# Fitting a minibinder to aspartate racemase

The binder covers a broad stretch of a Lactobacillales aspartate racemase, made of several helices and the loops beside them. Aliphatic and aromatic side chains share this surface with polar and charged ones.

Target sequence: MEHFFSIIGGMGTIATESYVRLINSRVKIKCDQDYLNYILVNDAQIPDRTAYIKDHTQPDFFPALRSDVLSQAQLKPDFFVMPCNTAHYYYNELASLTDVPFLHMMRIAIHNFIDNYPNEKRLD

The 73-residue minibinder meets it with three helices, an N-terminal loop and the loop that follows its first helix.

Starting binder sequence: NRYPGLSEEDEEKMDIAVGGYLELMTPKLYRRVMKKFRDFADREGGNVTEEKVDAAYDEIFPLMIEDDLEQRQ

A model of the two together, with the target as the first chain:
Amino acid sequence: MEHFFSIIGGMGTIATESYVRLINSRVKIKCDQDYLNYILVNDAQIPDRTAYIKDHTQPDFFPALRSDVLSQAQLKPDFFVMPCNTAHYYYNELASLTDVPFLHMMRIAIHNFIDNYPNEKRLD
Amino acid sequence: NRYPGLSEEDEEKMDIAVGGYLELMTPKLYRRVMKKFRDFADREGGNVTEEKVDAAYDEIFPLMIEDDLEQRQ
């Protein structure tokens, strides 16, 4: 699999499944080979993100994410995505682990919104 | 929508991979986040820097924490 992206998931497992279903439902295909190539890391052992963010005496979730990112980076994905809002608490630290692009999904969403809102105020 | 260091073909893959992310939010979180996006766009008038984007993200992050806590109840 020469071109693929890595999905750093499991935060939680059902939310990760919903994300994967959504992206696969969005691609227009004529055959199975038109689907996107990815490796899904469903790491259910990653400690609770909000618990640590609210109380630093709880288990830190960074070491598990660091391990998953470094392992996937060895496979040379085109980019990383991480479908968990609160896990972006560590975005800068995770992105610094590798030269593989690590997408900041909310910052991309802000840029996409602004690009579609250039000269006109919107109420929708 | 620019993705640093990627070709146009790879940008399409990234758009699809990222494009559904907002739709996975709860309806309440989505409305609050979209209000923040609209307020940001109105305030900046198309003069957007990375510092302003970072500030907009900082306003949104607490909403994500609040939503996660509410879903646990």

All structures and binding effects described here are predicted by computation, not measured in a laboratory. Each variant is made from, and compared with, the template: the best design so far.

## 1. F40N

This variant ranks far worse than the starting design. In the binder's second helix, Phe40 lies against target Ile110 and Ile114, whereas the small, polar asparagine finds no lasting partner. Binder Leu22 and Phe37 also lose target Met106, suggesting that the ring supports packing beyond its own site.

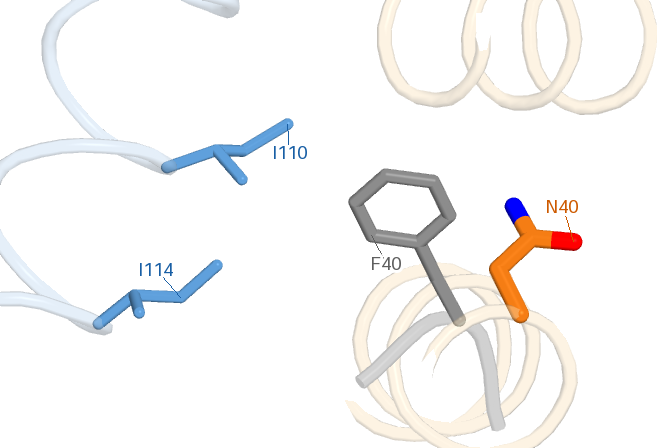
F40N beside target Ile110 and Ile114, with the old side chain gray, the new one orange and target residues blue. Here and below, any dashes link polar atoms that lie close in one sampled model; a bond that most other predictions lack is treated as absent in the text.

## 2. D54P

Predicted affinity is lower. Asp54, in the binder's third helix, forms a salt bridge with target Arg107, which proline merely rests against. Proline also lacks the backbone NH that a helix uses for hydrogen bonding, so distortion may contribute.

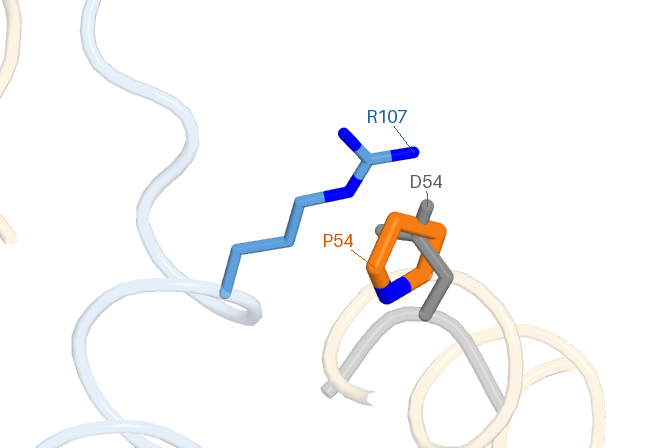
D54P beside target Arg107.

## 3. R2E

The variant ranks better and becomes the template. Arg2, in the binder's N-terminal loop, has no stable partner, but glutamate hydrogen-bonds to target His111. Neighboring binder Tyr3 gains a hydrogen bond to the backbone of target His104, so the acid probably helps seat the loop.

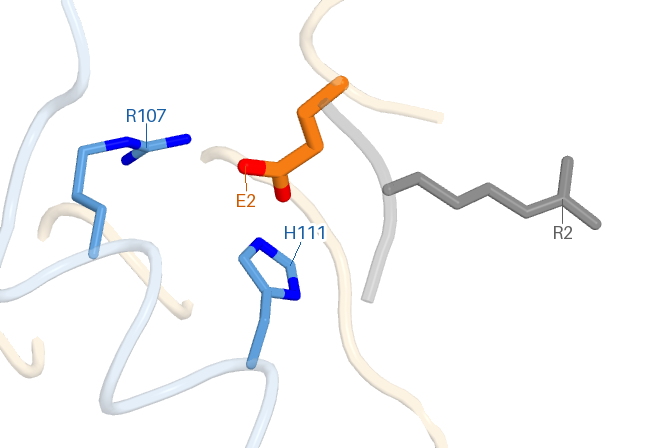
R2E near target Arg107 and His111, with the old binder superposed on the new pose.

## 4. E2Y/F40V

Together these replacements rank worse. Binder Tyr2 trades the hydrogen bond to target His111 for packing and a backbone hydrogen bond to target Asn112, while binder Tyr3 loses its new bond. Binder Val40 reaches target Ile114 but not Ile110. Either replacement could be responsible.

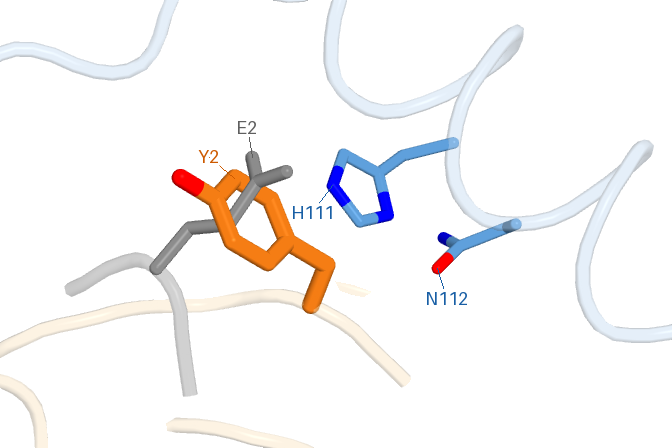
E2Y near target His111 and Asn112, with the old binder superposed on the new pose.

## 5. G45A/Y57W

Predicted affinity is higher, and both replacements are carried forward. In the binder's third helix, Trp57 keeps tyrosine's contacts with target His104 and Met106 and adds His88. Ala45, in a binder loop, only grazes target Arg122. The larger ring is a plausible cause, although its effect is not isolated.

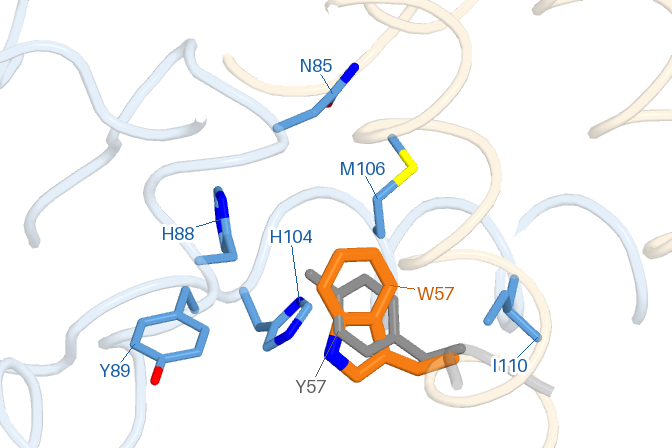
Y57W among target residues including His88, His104 and Met106.

## 6. D10N/A17V

The ranking is about the same, so the template stays. In the binder's first helix, Asn10 turns a like-charge encounter with target Asp78 into a hydrogen bond, and Val17 exchanges target Phe79 for Val81. The apparently better electrostatics bring no net gain in this pair.

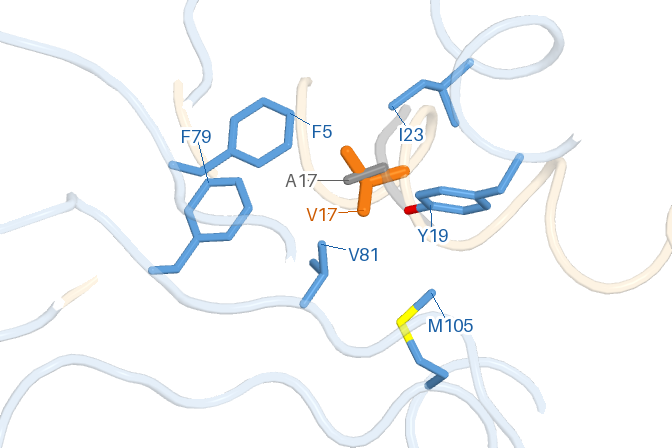
A17V near target Phe5, Tyr19, Phe79 and Val81.

## 7. M64I

Predicted affinity is essentially unchanged, and methionine is retained. Met64, in the binder's third helix, touches target Asn85 and Met106, while the shorter, branched isoleucine reaches only Asn85. The extra reach appears dispensable.

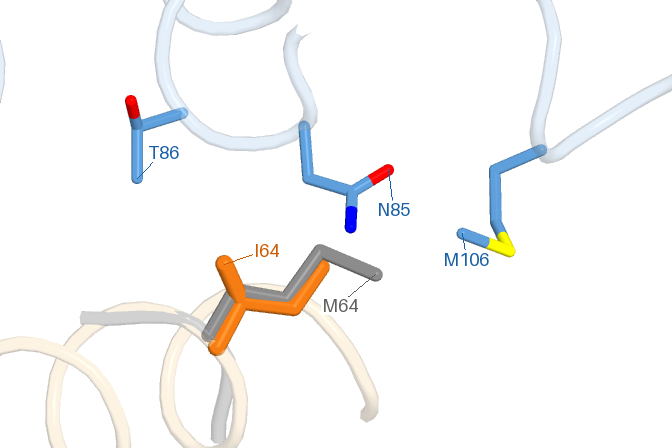
M64I beside target Asn85, Thr86 and Met106.

## 8. A41Q/D68L

This pair ranks far worse. In the binder's second helix, Ala41 fits against target Phe113 and Tyr117, and glutamine keeps only Phe113. In the third helix, Leu68 meets target Thr86 but forfeits aspartate's hydrogen bond to target Thr50. Crowding at the first site, the missing bond at the second, or both may explain the drop.

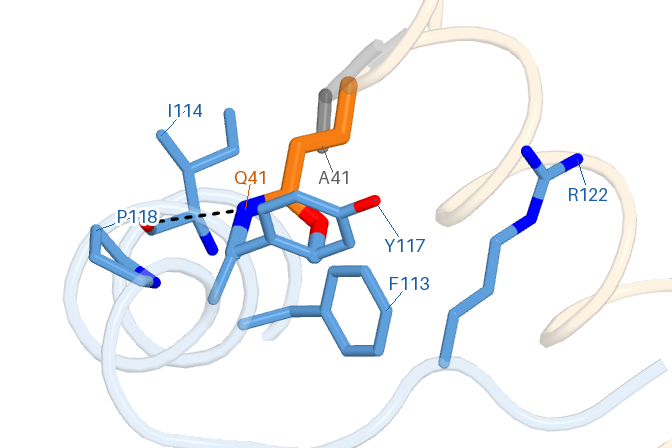
A41Q near target Phe113, Ile114 and Tyr117.

## 9. F37I/L69Y

The variant has lower predicted affinity. Phe37, in the binder's second helix, spans target Ala109, Ile110 and Phe113, and isoleucine gives up Ala109. Binder Tyr69 touches target Thr50 just as leucine does. Thinner hydrophobic coverage is a reasonable inference, but the tyrosine may share the cost.

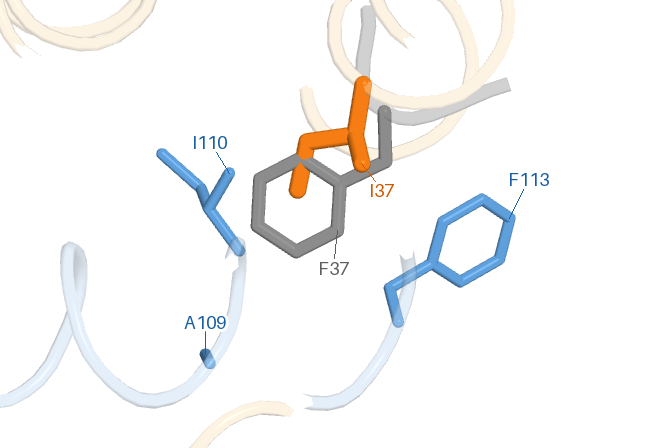
F37I beside target Ala109, Ile110 and Phe113.

## 10. A17V

Alone, this replacement ranks level with the template and is not adopted. Binder Val17 retains target Phe5, Phe79 and the backbone hydrogen bond to target Tyr19, and adds Val81. Meanwhile, binder Met14 loses target Leu103. The site seems to accept a little more nonpolar bulk without rewarding it.

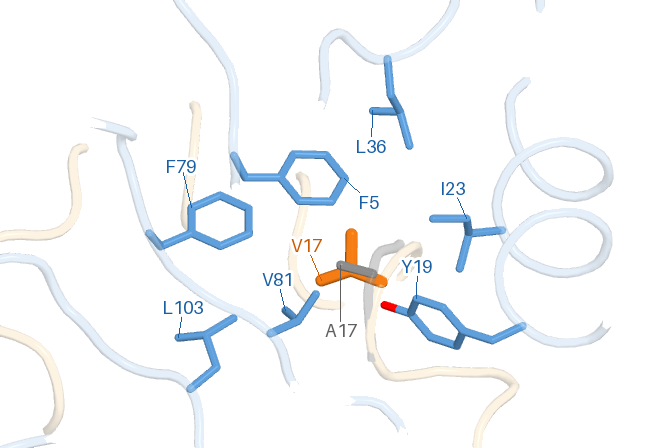
A17V among target residues including Phe5, Phe79, Val81 and Leu103.

## 11. M14W/V53L

The combination ranks worse. Trp14, in the binder's first helix, adds target Phe79 to methionine's contacts with Leu103 and Ile108. In the third helix, Leu53 loses touch with target His111, and binder Glu50 loses its hydrogen bond to that histidine. One or both larger side chains may disturb the surrounding fit.

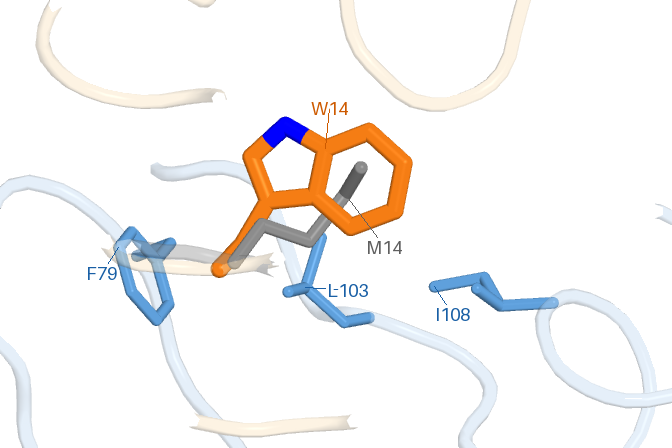
M14W beside target Phe79, Leu103 and Ile108.

## 12. A17D/F61K

Predicted affinity is far lower. Binder Asp17 touches target Ile23 but loses Phe5, Phe79 and the backbone hydrogen bond to Tyr19. In the binder's third helix, Phe61 lies across target Ile53, Thr86 and Tyr89, none of which lysine holds. Both replacements put charge at largely nonpolar sites, where shedding water is probably costly.

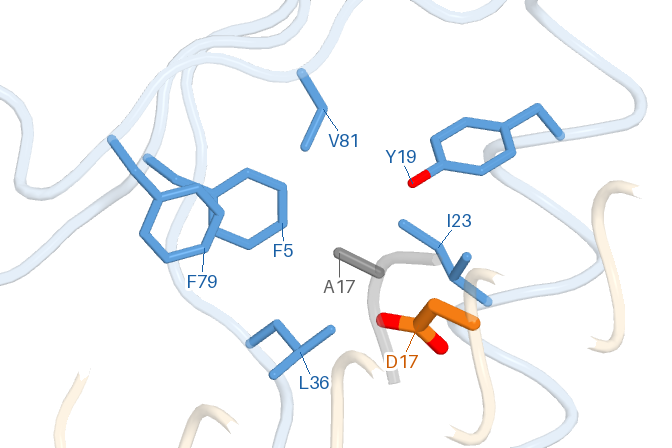
A17D near target Phe5, Tyr19, Ile23 and Phe79.

## 13. M14K/A56L

This pair ranks better and joins the template. Binder Lys14 preserves the contacts with target Leu103 and Ile108, presumably through its hydrocarbon stem. In the third helix, Leu56 settles against target Ile110, which alanine scarcely reaches, while binder Phe40 relinquishes that contact. Leucine may fill a gap, but the two effects cannot be separated.

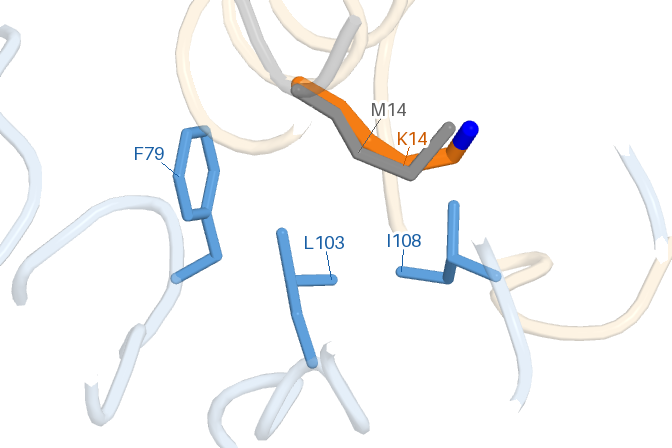
M14K beside target Phe79, Leu103 and Ile108.

## 14. D54S

Predicted affinity holds steady, and the template keeps aspartate. Binder Ser54 makes a hydrogen bond to target Arg107 in place of the salt bridge. The charge thus seems unnecessary, and the earlier proline penalty more likely reflects helix strain or the absence of any polar bond.

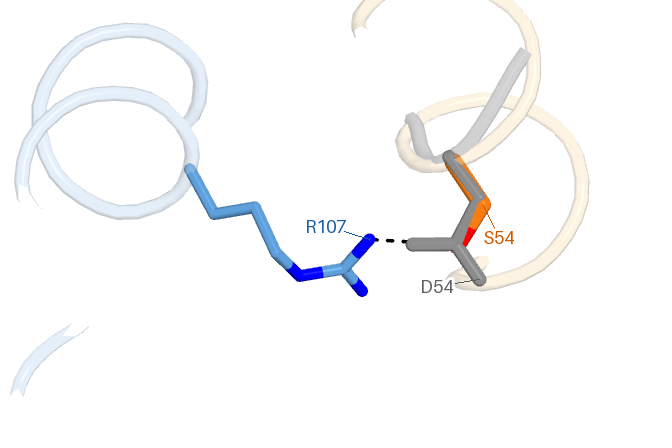
D54S beside target Arg107.

## 15. V18I/Y21Q

These replacements lower predicted affinity. From the loop after the binder's first helix, Tyr21 touches target Tyr19, Pro83, Asn85, Met105 and Met106, and hydrogen-bonds to Asn85 and the Cys84 backbone. Glutamine keeps only Asn85 and Met105. Binder Ile18 also loses valine's contact with target Met105, so reduced packing at either site could matter.

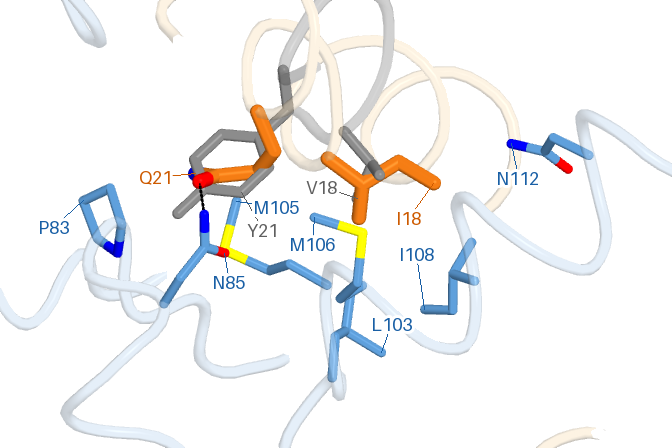
Y21Q and V18I near target Pro83, Asn85, Met105, Met106 and Ile108.

## 16. Y21L/L24N

The variant ranks about equal to the template, which is retained. Binder Leu21 loses tyrosine's hydrogen bonds but still meets target Pro83, Asn85 and Met105. In the same loop, Asn24 keeps leucine's contacts and adds hydrogen bonds to target Ser18 and the Ala15 backbone. Either nonpolar packing suffices at position 21, or new bonds offset a loss there.

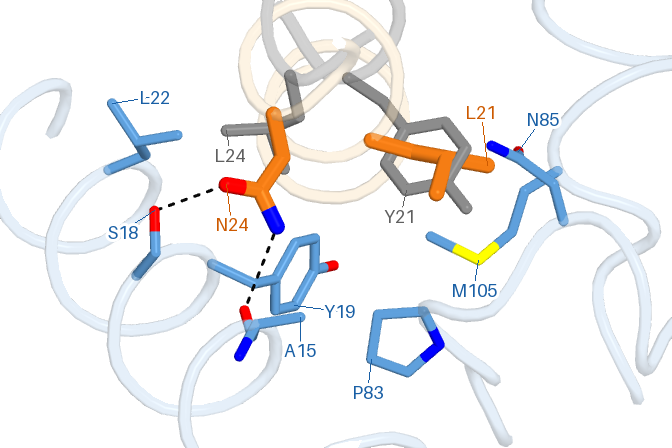
Y21L and L24N near target Ala15, Ser18, Pro83, Asn85 and Met105.

## 17. D42K/V53I

Predicted affinity is much the same, and neither replacement is kept. Lys42, in the binder's second helix, loses aspartate's hydrogen bond to target Tyr117. Binder Ile53 retains target Arg107 and Ile110 and adds His111. Being β-branched like valine, isoleucine may suit this site, though opposing effects could also cancel.

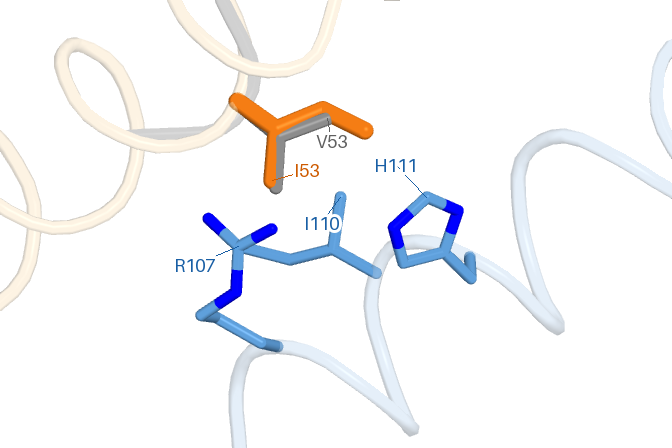
V53I beside target Arg107, Ile110 and His111.

## 18. I16V

The ranking hardly moves, leaving the template as it is. Ile16, in the binder's first helix, reaches target Ile23, Val27 and Leu36, and valine reaches only Leu36. The two lost contacts appear to contribute little.

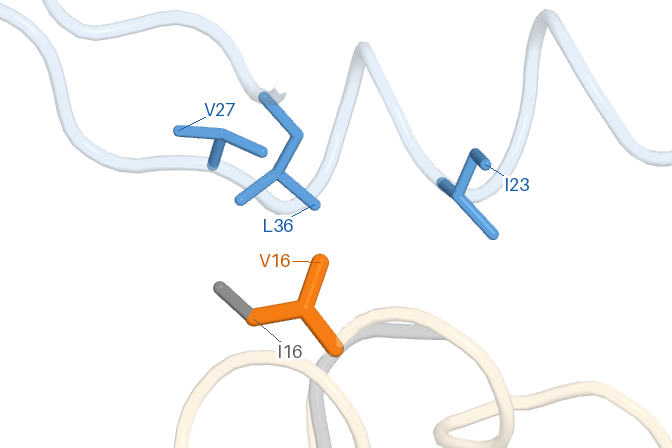
I16V beside target Ile23, Val27 and Leu36.

## 19. T26S/M64F

Predicted affinity is comparable, so the template stands. Binder loop position 26 has no persistent target contact with either side chain. Binder Phe64 meets target Asn85 and Met106 as methionine does, consistent with a site that accepts several hydrophobic shapes.

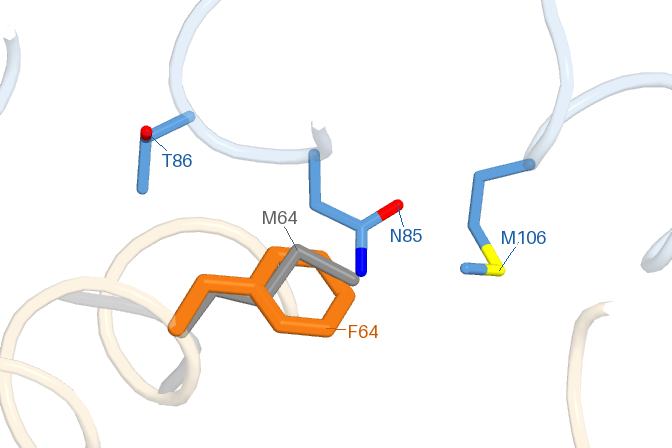
M64F beside target Asn85, Thr86 and Met106.

## The resulting design

The best design is variant 13, carrying R2E/M14K/G45A/A56L/Y57W. It ranks far better than the starting design, and its interface is predicted with confidence.

Final binder sequence: NEYPGLSEEDEEKKDIAVGGYLELMTPKLYRRVMKKFRDFADREAGNVTEEKVDALWDEIFPLMIEDDLEQRQ

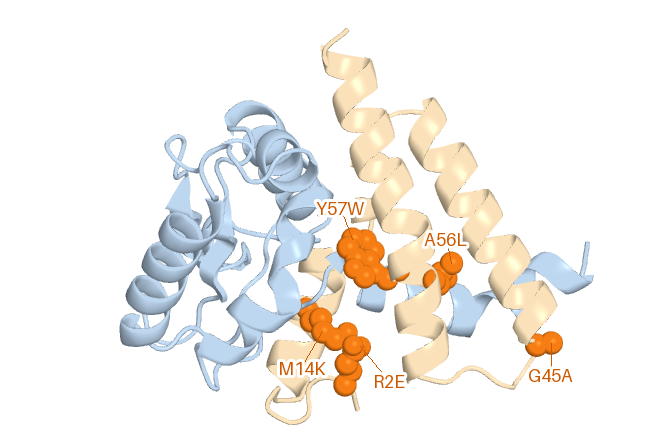
The final complex, with the target pale blue, the binder pale orange and side chains that differ from the start as orange spheres.

## What this target asks of a binder

The predictions favor hydrophobic coverage of the target helix running from Met105 to Tyr117. Binder Phe37 and Phe40 supply much of it, with a small Ala41 alongside. Binder Leu56 and Trp57 extend the coverage, though each arrives as half of a pair. Binder Phe61 covers target Thr86 and Tyr89, while Tyr21 sits by target Pro83 and Asn85, where leucine also serves when accompanied by L24N.

Among polar binder residues, the predictions favor glutamate at position 2, near target His111 and salt-bridged to Arg107 in the final design. Position 54 accepts aspartate or serine as a partner for that arginine, and Asp68 is best left bonded to target Thr50. There is latitude elsewhere in the binder: isoleucine or valine at 16, alanine or valine at 17, and varied hydrophobic residues at 64. Position 14 suits a long, flexible side chain.

The clearest things to avoid are asparagine at binder position 40 and proline at 54. Paired replacements also caution against charge at 17 or 61, smaller side chains at 37 or 40, glutamine at 21 or 41, and the combined bulk of Trp14 and Leu53.